# Side-chain substitutions in a minibinder for stringent starvation protein B

The starting design is a 67-residue minibinder that lays two helices against strands and loops of its target, stringent starvation protein B. All structures and binding effects here are computed, so experiments might show something different.

Target sequence: MSDDQISMDHMDYANLTQTALRGVIRSALTRATTPEGLPGEHHFYVTFLTRFEGVQVPADLLAKYPHDITIVLQHQFRDLKVLENLFTVTLSFGGAPKVLVVPYTAITRFYDPSVQFILEFDVVEGDEDEDDLSQDLSITPMANTDKPDTLPEDAGPKVVSLDQFRKK

Starting binder: SEAARRRRIELFMLYLQDRVLRLLAAGGDVDERIQSLVDQLENYIETLGGSDEEALRRFRRFIRRNR

The two are predicted to dock like this:
Amino acid sequence: MSDDQISMDHMDYANLTQTALRGVIRSALTRATTPEGLPGEHHFYVTFLTRFEGVQVPADLLAKYPHDITIVLQHQFRDLKVLENLFTVTLSFGGAPKVLVVPYTAITRFYDPSVQFILEFDVVEGDEDEDDLSQDLSITPMANTDKPDTLPEDAGPKVVSLDQFRKK
Amino acid sequence: SEAARRRRIELFMLYLQDRVLRLLAAGGDVDERIQSLVDQLENYIETLGGSDEEALRRFRRFIRRNR
């Protein structure tokens, strides 16, 4: 273990921030479970790691998508249940209904194309040799350092620009 | 409707194209991950009913042009 001592974040702001932003995903999915459903053209592309802790996908799906999968939550899903730490949903793959169990911690990307809102997360797959993406996804370098310079452009979960929502 | 279906396919394909670009920029052996994106587009099209060989052809061409 080789820390550069500038990475000692005793408050764990990186985790706190990712937990808060995963709460955005939970809230958005909860809106999709209401009888009114999502307003306008809102819908979600959710990308998650298929072999991550707590993910449950059928074996044939895991064989076809051994790393990750993007699901589309628009009109073609059923039985969406949004729980504290995970959601479950039924989607069609190859014409057959498949039940998926997805912890929010397994989600690497959440995207609403209707407003181009995107969240990206650094998630460990159990093999850290994919660090070139993981190390770029931290959104908390500012919290751990007072570097005056820019964060990496793909640092951590993306926060939606408020200007985009203020205007049409 | 056919227009709505085509629009949904186009939106998802554009999202997956961005995923392809990010995988290629990261480098390494990304062939299996890129093939997974092709399979995901194909499955999405099937869930909307029918097929769209033109969209799949355009997506594969995008992948080849950016390799």

Each variant alters the current lead, initially the starting design, and its substitutions carry forward only if it takes over that role.

## p.Asn43Val/p.Tyr44Trp

Binder Asn43 rests on target Phe93 and hydrogen-bonds to the Gly94 backbone, while binder Tyr44 contacts target Val72 and hydrogen-bonds to Gln74. Does p.Asn43Val/p.Tyr44Trp tend to improve or spoil binding?

It is predicted to spoil it badly, and no reliable pose emerges. Losing the amide and hydroxyl may break both hydrogen bonds, though neither substitution can be blamed alone.

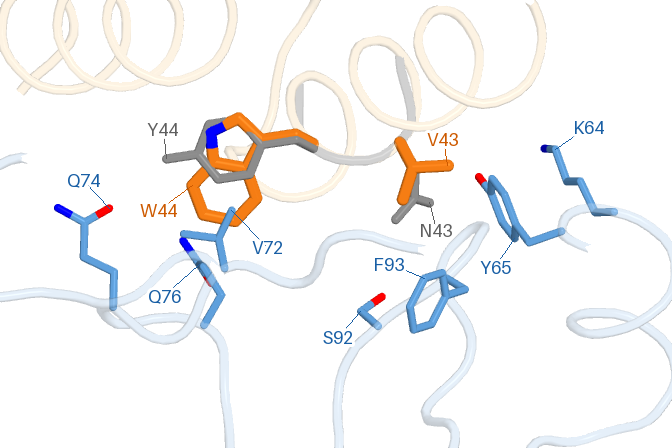
The p.Asn43Val/p.Tyr44Trp variant is overlaid on the earlier pose, with old side chains gray, new ones orange and target residues, including Val72, Gln74 and Phe93, blue. Each close-up shows one of several predicted models, with close polar atoms joined by dashes; only those that persist from model to model count as bonds in the text.

## p.Ser36Asp/p.Glu46Ile

Binder Ser36 grazes target Tyr65 and Asp68, and binder Glu46 just reaches target Gly94. What happens to binding with p.Ser36Asp/p.Glu46Ile?

It is expected to go down. Asp36 settles against target Tyr65, while Ile46 finds no lasting partner. Repulsion from target Asp68 or an exposed hydrophobic isoleucine could be responsible.

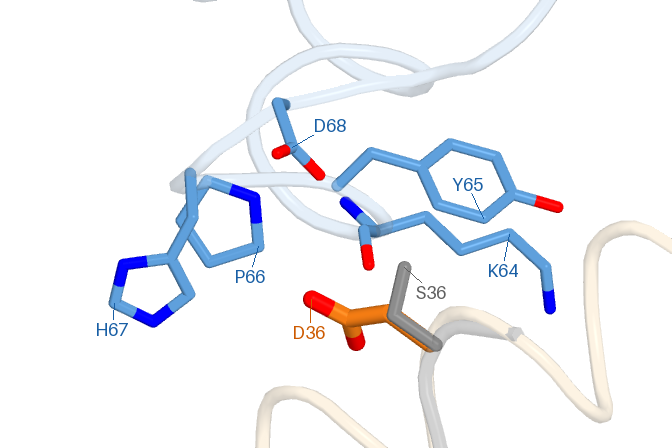
The p.Ser36Asp substitution appears with target Tyr65, His67 and Asp68.

## p.Arg7Lys/p.Tyr15Arg

Binder Arg7 forms a salt bridge with target Glu41. Binder Tyr15 lies against target Tyr45 and Tyr111 and hydrogen-bonds to Thr47. How should p.Arg7Lys/p.Tyr15Arg rank against the current lead?

Far below it in predicted binding, with no dependable pose. Lysine preserves the charge at position 7, so exchanging a ring for a cation at 15 seems the greater disruption, although the pair cannot establish that.

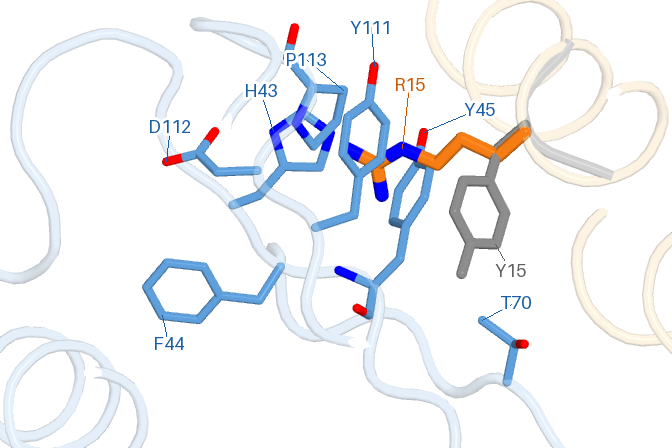
The p.Tyr15Arg substitution is overlaid on the earlier pose beside target Tyr45 and Tyr111.

## p.Leu48His

Binder Leu48 only brushes target Gln76. Is p.Leu48His likely to help or harm binding?

The prediction is severe harm, and the binder cannot be placed with confidence. So light a contact does not explain this; leucine may instead support the binder's own fold.

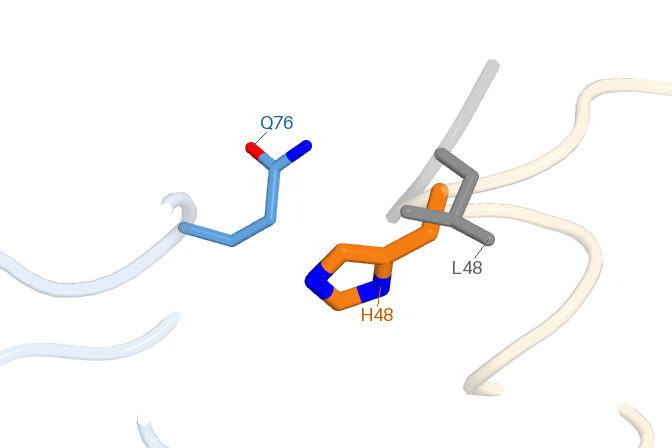
The p.Leu48His substitution is superimposed on the earlier pose near target Gln76.

## p.Arg8Val/p.Arg33Asn

Binder Arg8 lies along target Gln74 and His75, hydrogen-bonding to the latter. Binder Arg33 rests on target His67 and forms a salt bridge with Asp68. What becomes of binding with p.Arg8Val/p.Arg33Asn?

Predicted binding falls sharply, and the pose is uncertain. Shorter, neutral side chains probably cannot replace the arginines' reach and polar interactions, but their separate costs are unresolved here.

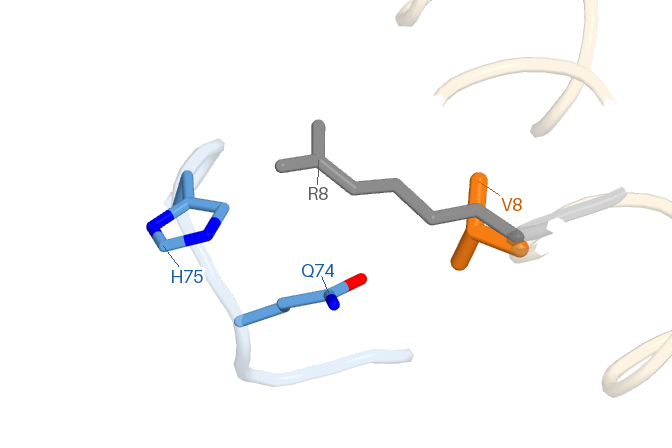
The p.Arg8Val substitution is overlaid on the earlier pose with target Gln74 and His75.

## p.Tyr15Phe

Binder Tyr15 sets its ring against target Tyr45 and Tyr111 and offers its hydroxyl to Thr47. Where does p.Tyr15Phe, which removes that hydroxyl, rank against the current lead?

Above it in predicted binding, so it becomes the current lead. Phe15 keeps both aromatic partners and adds target Thr70 and Arg109, while binder Arg19 stops packing against Arg109. This patch apparently rewards a well-seated ring more than the hydrogen bond.

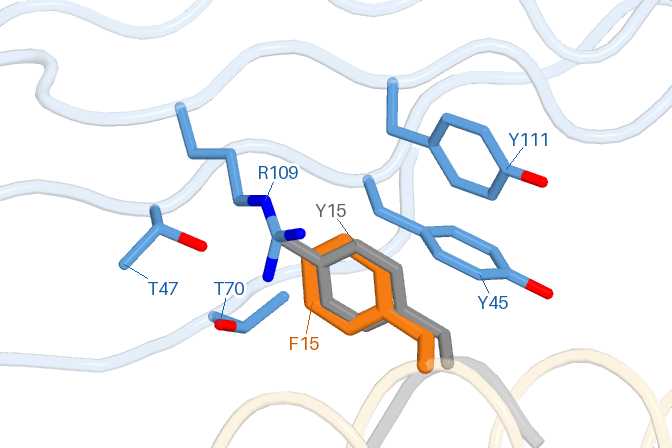
The p.Tyr15Phe substitution is shown among target Tyr45, Thr47, Thr70, Arg109 and Tyr111.

## p.Phe12Tyr

Binder Phe12 nestles against target Tyr45, Thr70 and Val72, and its backbone hydrogen-bonds to Tyr45. Does p.Phe12Tyr tend to improve or spoil binding?

It is predicted to spoil it greatly. Tyr12 keeps the packing partners and hydrogen-bonds to the target Thr70 backbone, but the pose shifts. Binder Gln40 gains a bond to the target Asp68 backbone, while binder Asp39 leaves target Lys64 and Tyr65, and binder Asn43 loses a bond to the target Ser92 backbone. Accommodating the hydroxyl seems to unsettle the second helix's contacts.

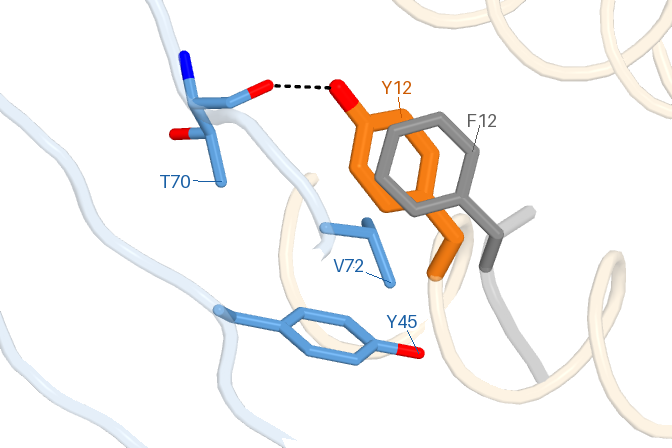
The p.Phe12Tyr substitution appears with target Tyr45, Thr70 and Val72.

## p.Arg33Asn

Binder Arg33 contacts target His67 and pairs with Asp68. What happens to binding with p.Arg33Asn alone?

It is expected to drop steeply. Asn33 merely skims His67, the salt bridge disappears, and binder Asn43 loses its bond to the target Ser92 backbone. Arginine's length and charge probably both matter. This could account for the p.Arg8Val/p.Arg33Asn result, leaving the importance of binder Arg8 open.

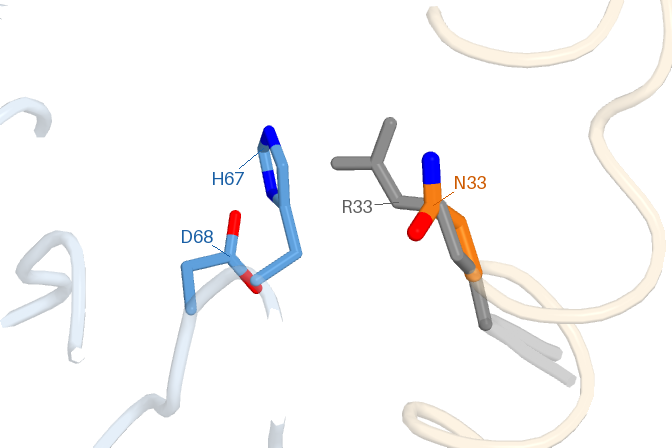
The p.Arg33Asn substitution is shown beside target His67 and Asp68.

## p.Glu10Ala/p.Arg19Ser

Binder Glu10 has no stable target contact. Binder Arg19 forms a salt bridge with target Asp68 but sits near the similarly charged target Arg109. How should p.Glu10Ala/p.Arg19Ser rank against the current lead?

Above it in modelled binding, and both substitutions carry forward. Ala10 remains off the interface, Ser19 hydrogen-bonds to target Arg109, and binder Arg22 now leans on Arg109 too. Relieving repulsion plausibly outweighs the lost salt bridge, though helix-favoring alanine may also contribute.

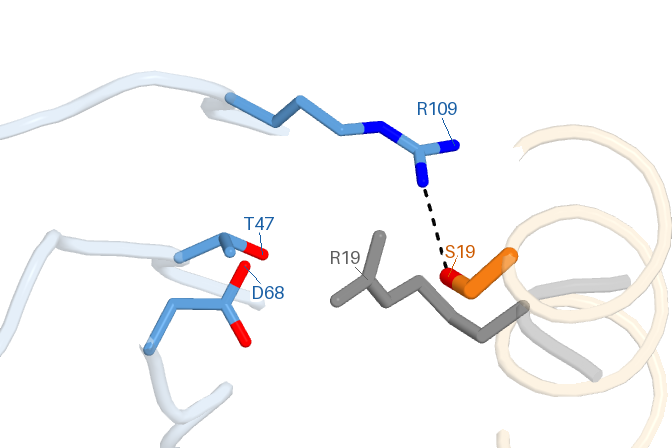
The p.Arg19Ser substitution appears with target Thr47, Asp68 and Arg109.

## p.Arg22Gln

Binder Arg22 touches target Arg109 despite their like charges and forms a salt bridge with Glu120. Would p.Arg22Gln strengthen or weaken binding?

It is predicted to weaken it. Gln22 hydrogen-bonds to Glu120, but the binder moves, bringing its Asp18 near that same acid. Binder Asp39 loses target Tyr65, and binder Asn43 loses its bond to target Ser92. The salt bridge appears worth the nearby repulsion.

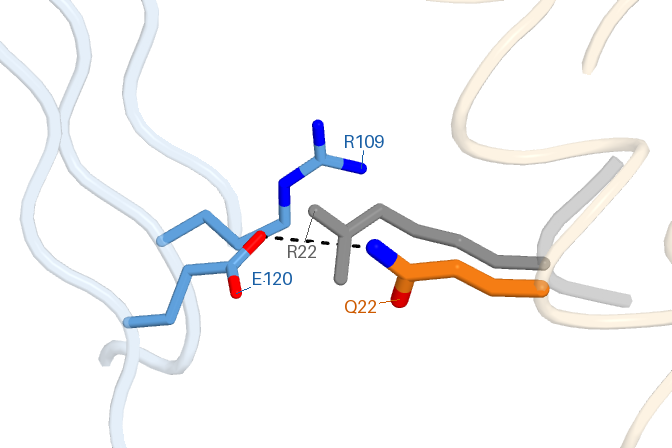
The p.Arg22Gln substitution is shown with target Arg109 and Glu120.

## p.Phe12Trp

The ring of binder Phe12 fits against target Tyr45, Thr70 and Val72. What does p.Phe12Trp do to binding?

Computed binding goes far down, with no trustworthy pose. The larger indole probably exceeds the room at a site that also disfavors tyrosine.

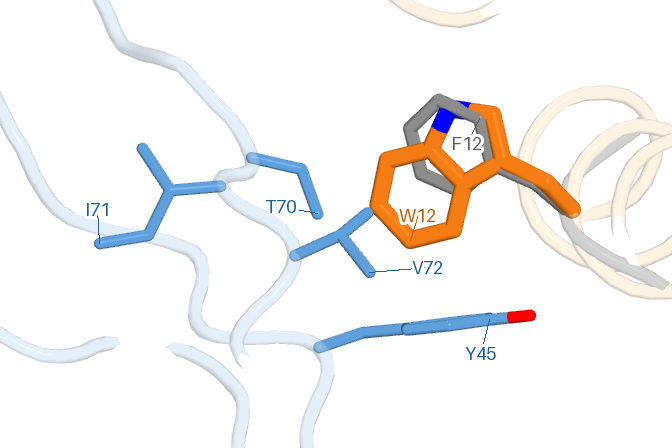
The p.Phe12Trp substitution is overlaid on the earlier pose beside target Tyr45, Thr70 and Val72.

## p.Leu14Glu

Binder Leu14 makes only glancing contact with target Phe165. Where should p.Leu14Glu stand relative to the current lead?

Above it in predicted binding, and it takes over as the current lead. Glu14 has no persistent target partner, so contacts do not explain the gain. A charged side chain may simply suit an exposed position better than leucine does.

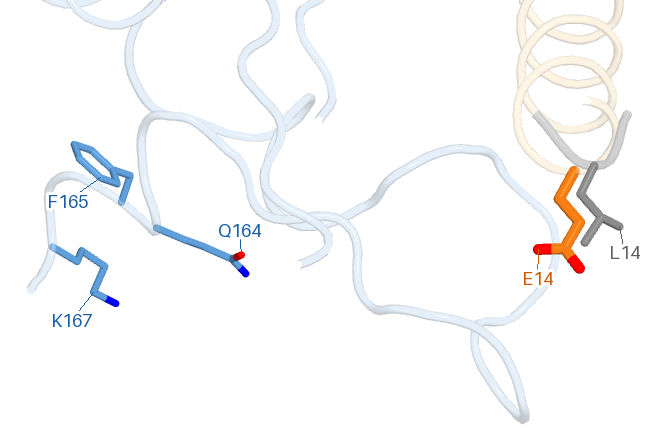
The p.Leu14Glu substitution appears with target Gln164, Phe165 and Lys167.

## p.Phe12Val/p.Ser19Glu

Binder Phe12 contacts target Tyr45, Thr70 and Val72, while binder Ser19 hydrogen-bonds to target Arg109. Does p.Phe12Val/p.Ser19Glu tend to improve or spoil binding?

It is expected to spoil it severely, and no convincing pose is found. Valine is probably too small to replace the ring, but glutamate, potentially near target Asp68, may share the blame.

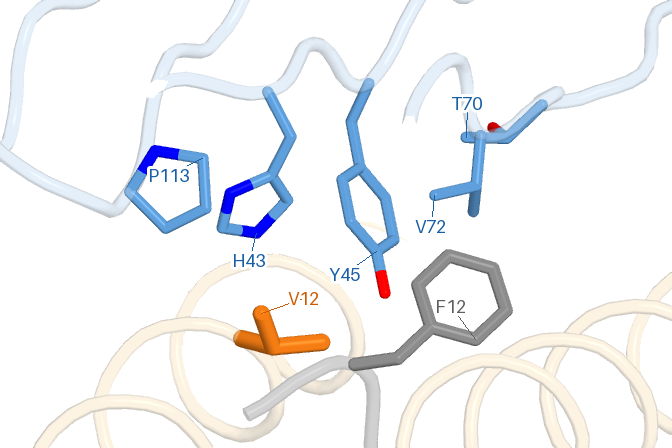
The p.Phe12Val substitution is shown with target Tyr45, Thr70 and Val72.

## p.Phe15Gln

Binder Phe15 sits among target Tyr45, Thr70, Arg109 and Tyr111. What happens to binding with p.Phe15Gln?

It is predicted to fall heavily, leaving the binder's placement uncertain. A flexible, polar amide presumably cannot reproduce the ring's broad nonpolar surface.

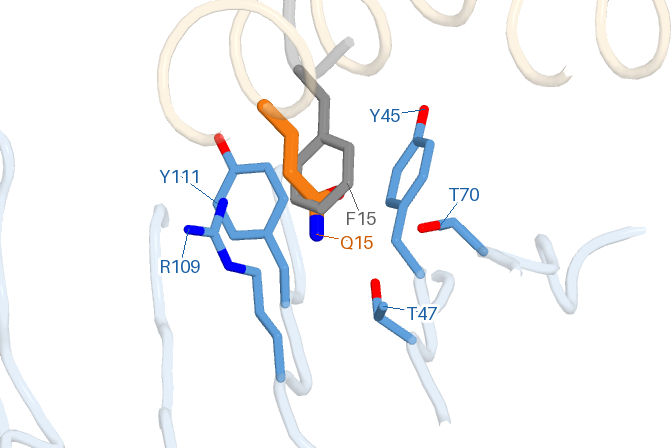
The p.Phe15Gln substitution appears among target Tyr45, Thr70, Arg109 and Tyr111.

## p.Leu11Tyr

Binder Leu11 lightly touches target Tyr45. How should p.Leu11Tyr rank against the current lead?

Below it in predicted binding. Tyr11 still only grazes Tyr45, so the ring adds no evident packing. The contacts leave the decline unexplained.

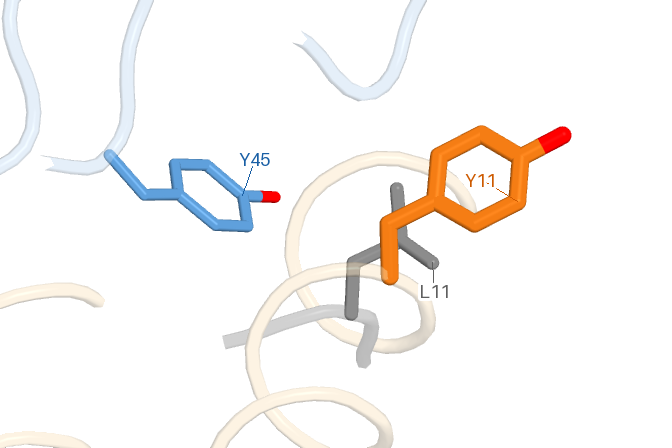
The p.Leu11Tyr substitution is shown beside target Tyr45.

## p.Glu32Asp

Binder Glu32 makes no sustained contact with the target. Is p.Glu32Asp likely to help or harm binding?

It seems to do neither in the prediction, and the current lead stays. Asp32 also lacks a steady partner, so shortening the side chain while keeping its charge probably changes little.

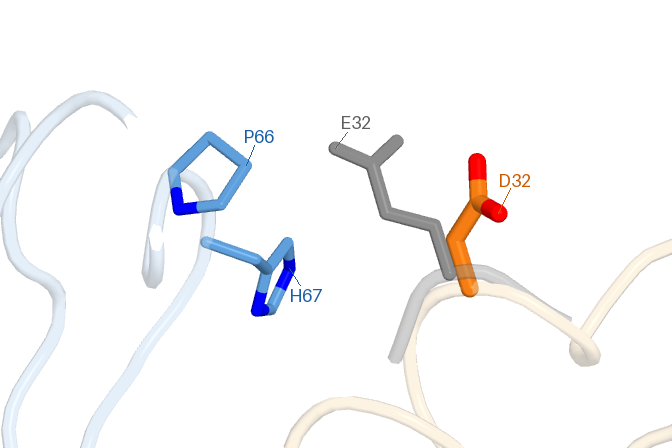
The p.Glu32Asp substitution appears with target Pro66 and His67.

## p.Asn43Ile

Binder Asn43 hydrogen-bonds to the target backbone at Ser92 and Gly94 and rests against Phe93. What becomes of binding with p.Asn43Ile?

Modelled binding drops sharply. Ile43 only brushes target Tyr65 and Phe93, and its side chain cannot form hydrogen bonds. The target backbone here seems to need a polar partner, consistent with the earlier variant containing Val43.

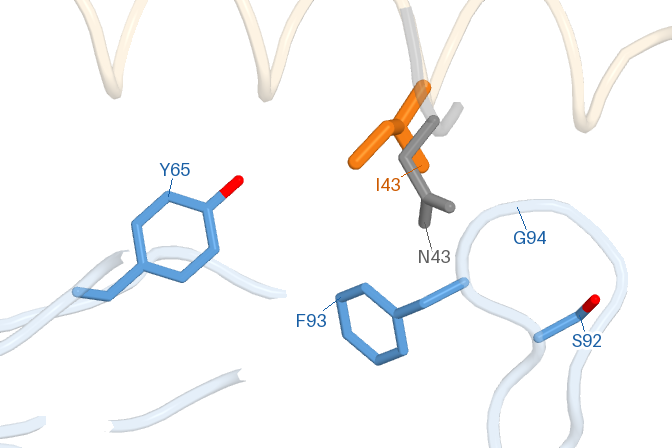
The p.Asn43Ile substitution is shown with target Tyr65, Ser92, Phe93 and Gly94.

## p.Phe15Glu/p.Asp39Glu

Binder Phe15 contacts target Tyr45, Thr70, Arg109 and Tyr111, while binder Asp39 lies against target Lys64 and Tyr65. Where does p.Phe15Glu/p.Asp39Glu rank against the current lead?

Far below it in predicted binding, without a reliable pose. Putting a charge in place of the ring is a plausible cause, given the p.Phe15Gln result, but the effect of Glu39 is not isolated.

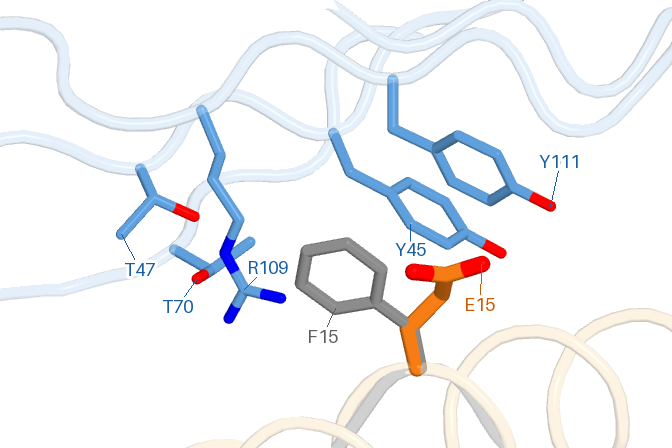
The p.Phe15Glu substitution is overlaid on the earlier pose among target Tyr45, Thr70, Arg109 and Tyr111.

## The resulting design and the target's preferences

The best design carries p.Glu10Ala/p.Leu14Glu/p.Tyr15Phe/p.Arg19Ser. It ranks far above the start in predicted binding, and its interface is modelled with confidence.

Final binder: SEAARRRRIALFMEFLQDSVLRLLAAGGDVDERIQSLVDQLENYIETLGGSDEEALRRFRRFIRRNR

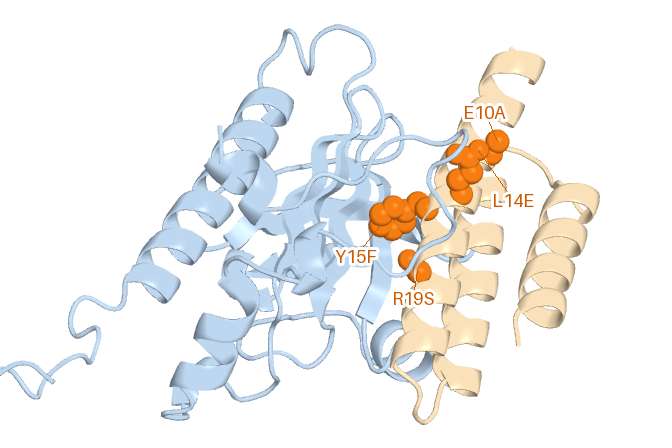
The final complex shows the target in pale blue and the binder in pale orange, with side chains that differ from the start as orange spheres.

On the binder's first helix, the predictions favor phenylalanine at positions 12 and 15, covering target Tyr45, Thr70, Val72 and Tyr111. Around target Arg109, they favor a small polar residue at 19, tested alongside Ala10, and an arginine at 22 that reaches target Glu120. Binder Asp18 also forms a salt bridge with Arg109, and glutamate is preferred to leucine at peripheral position 14.

On the second helix, they favor a long, positive Arg33 for target Asp68, the amide of Asn43 for the target backbone at Ser92 and Gly94, and leucine over histidine at 48. Binder Arg8, Ser36, Asp39, Gln40 and Tyr44 complete the interface, though none is tested alone.

The predictions argue against adding hydroxyls to either phenylalanine, enlarging the ring at 12, replacing the ring at 15 with a polar chain, neutralizing 22 or 33, or making 43 hydrophobic. A new hydrogen bond is best judged together with the contacts lost elsewhere to accommodate it.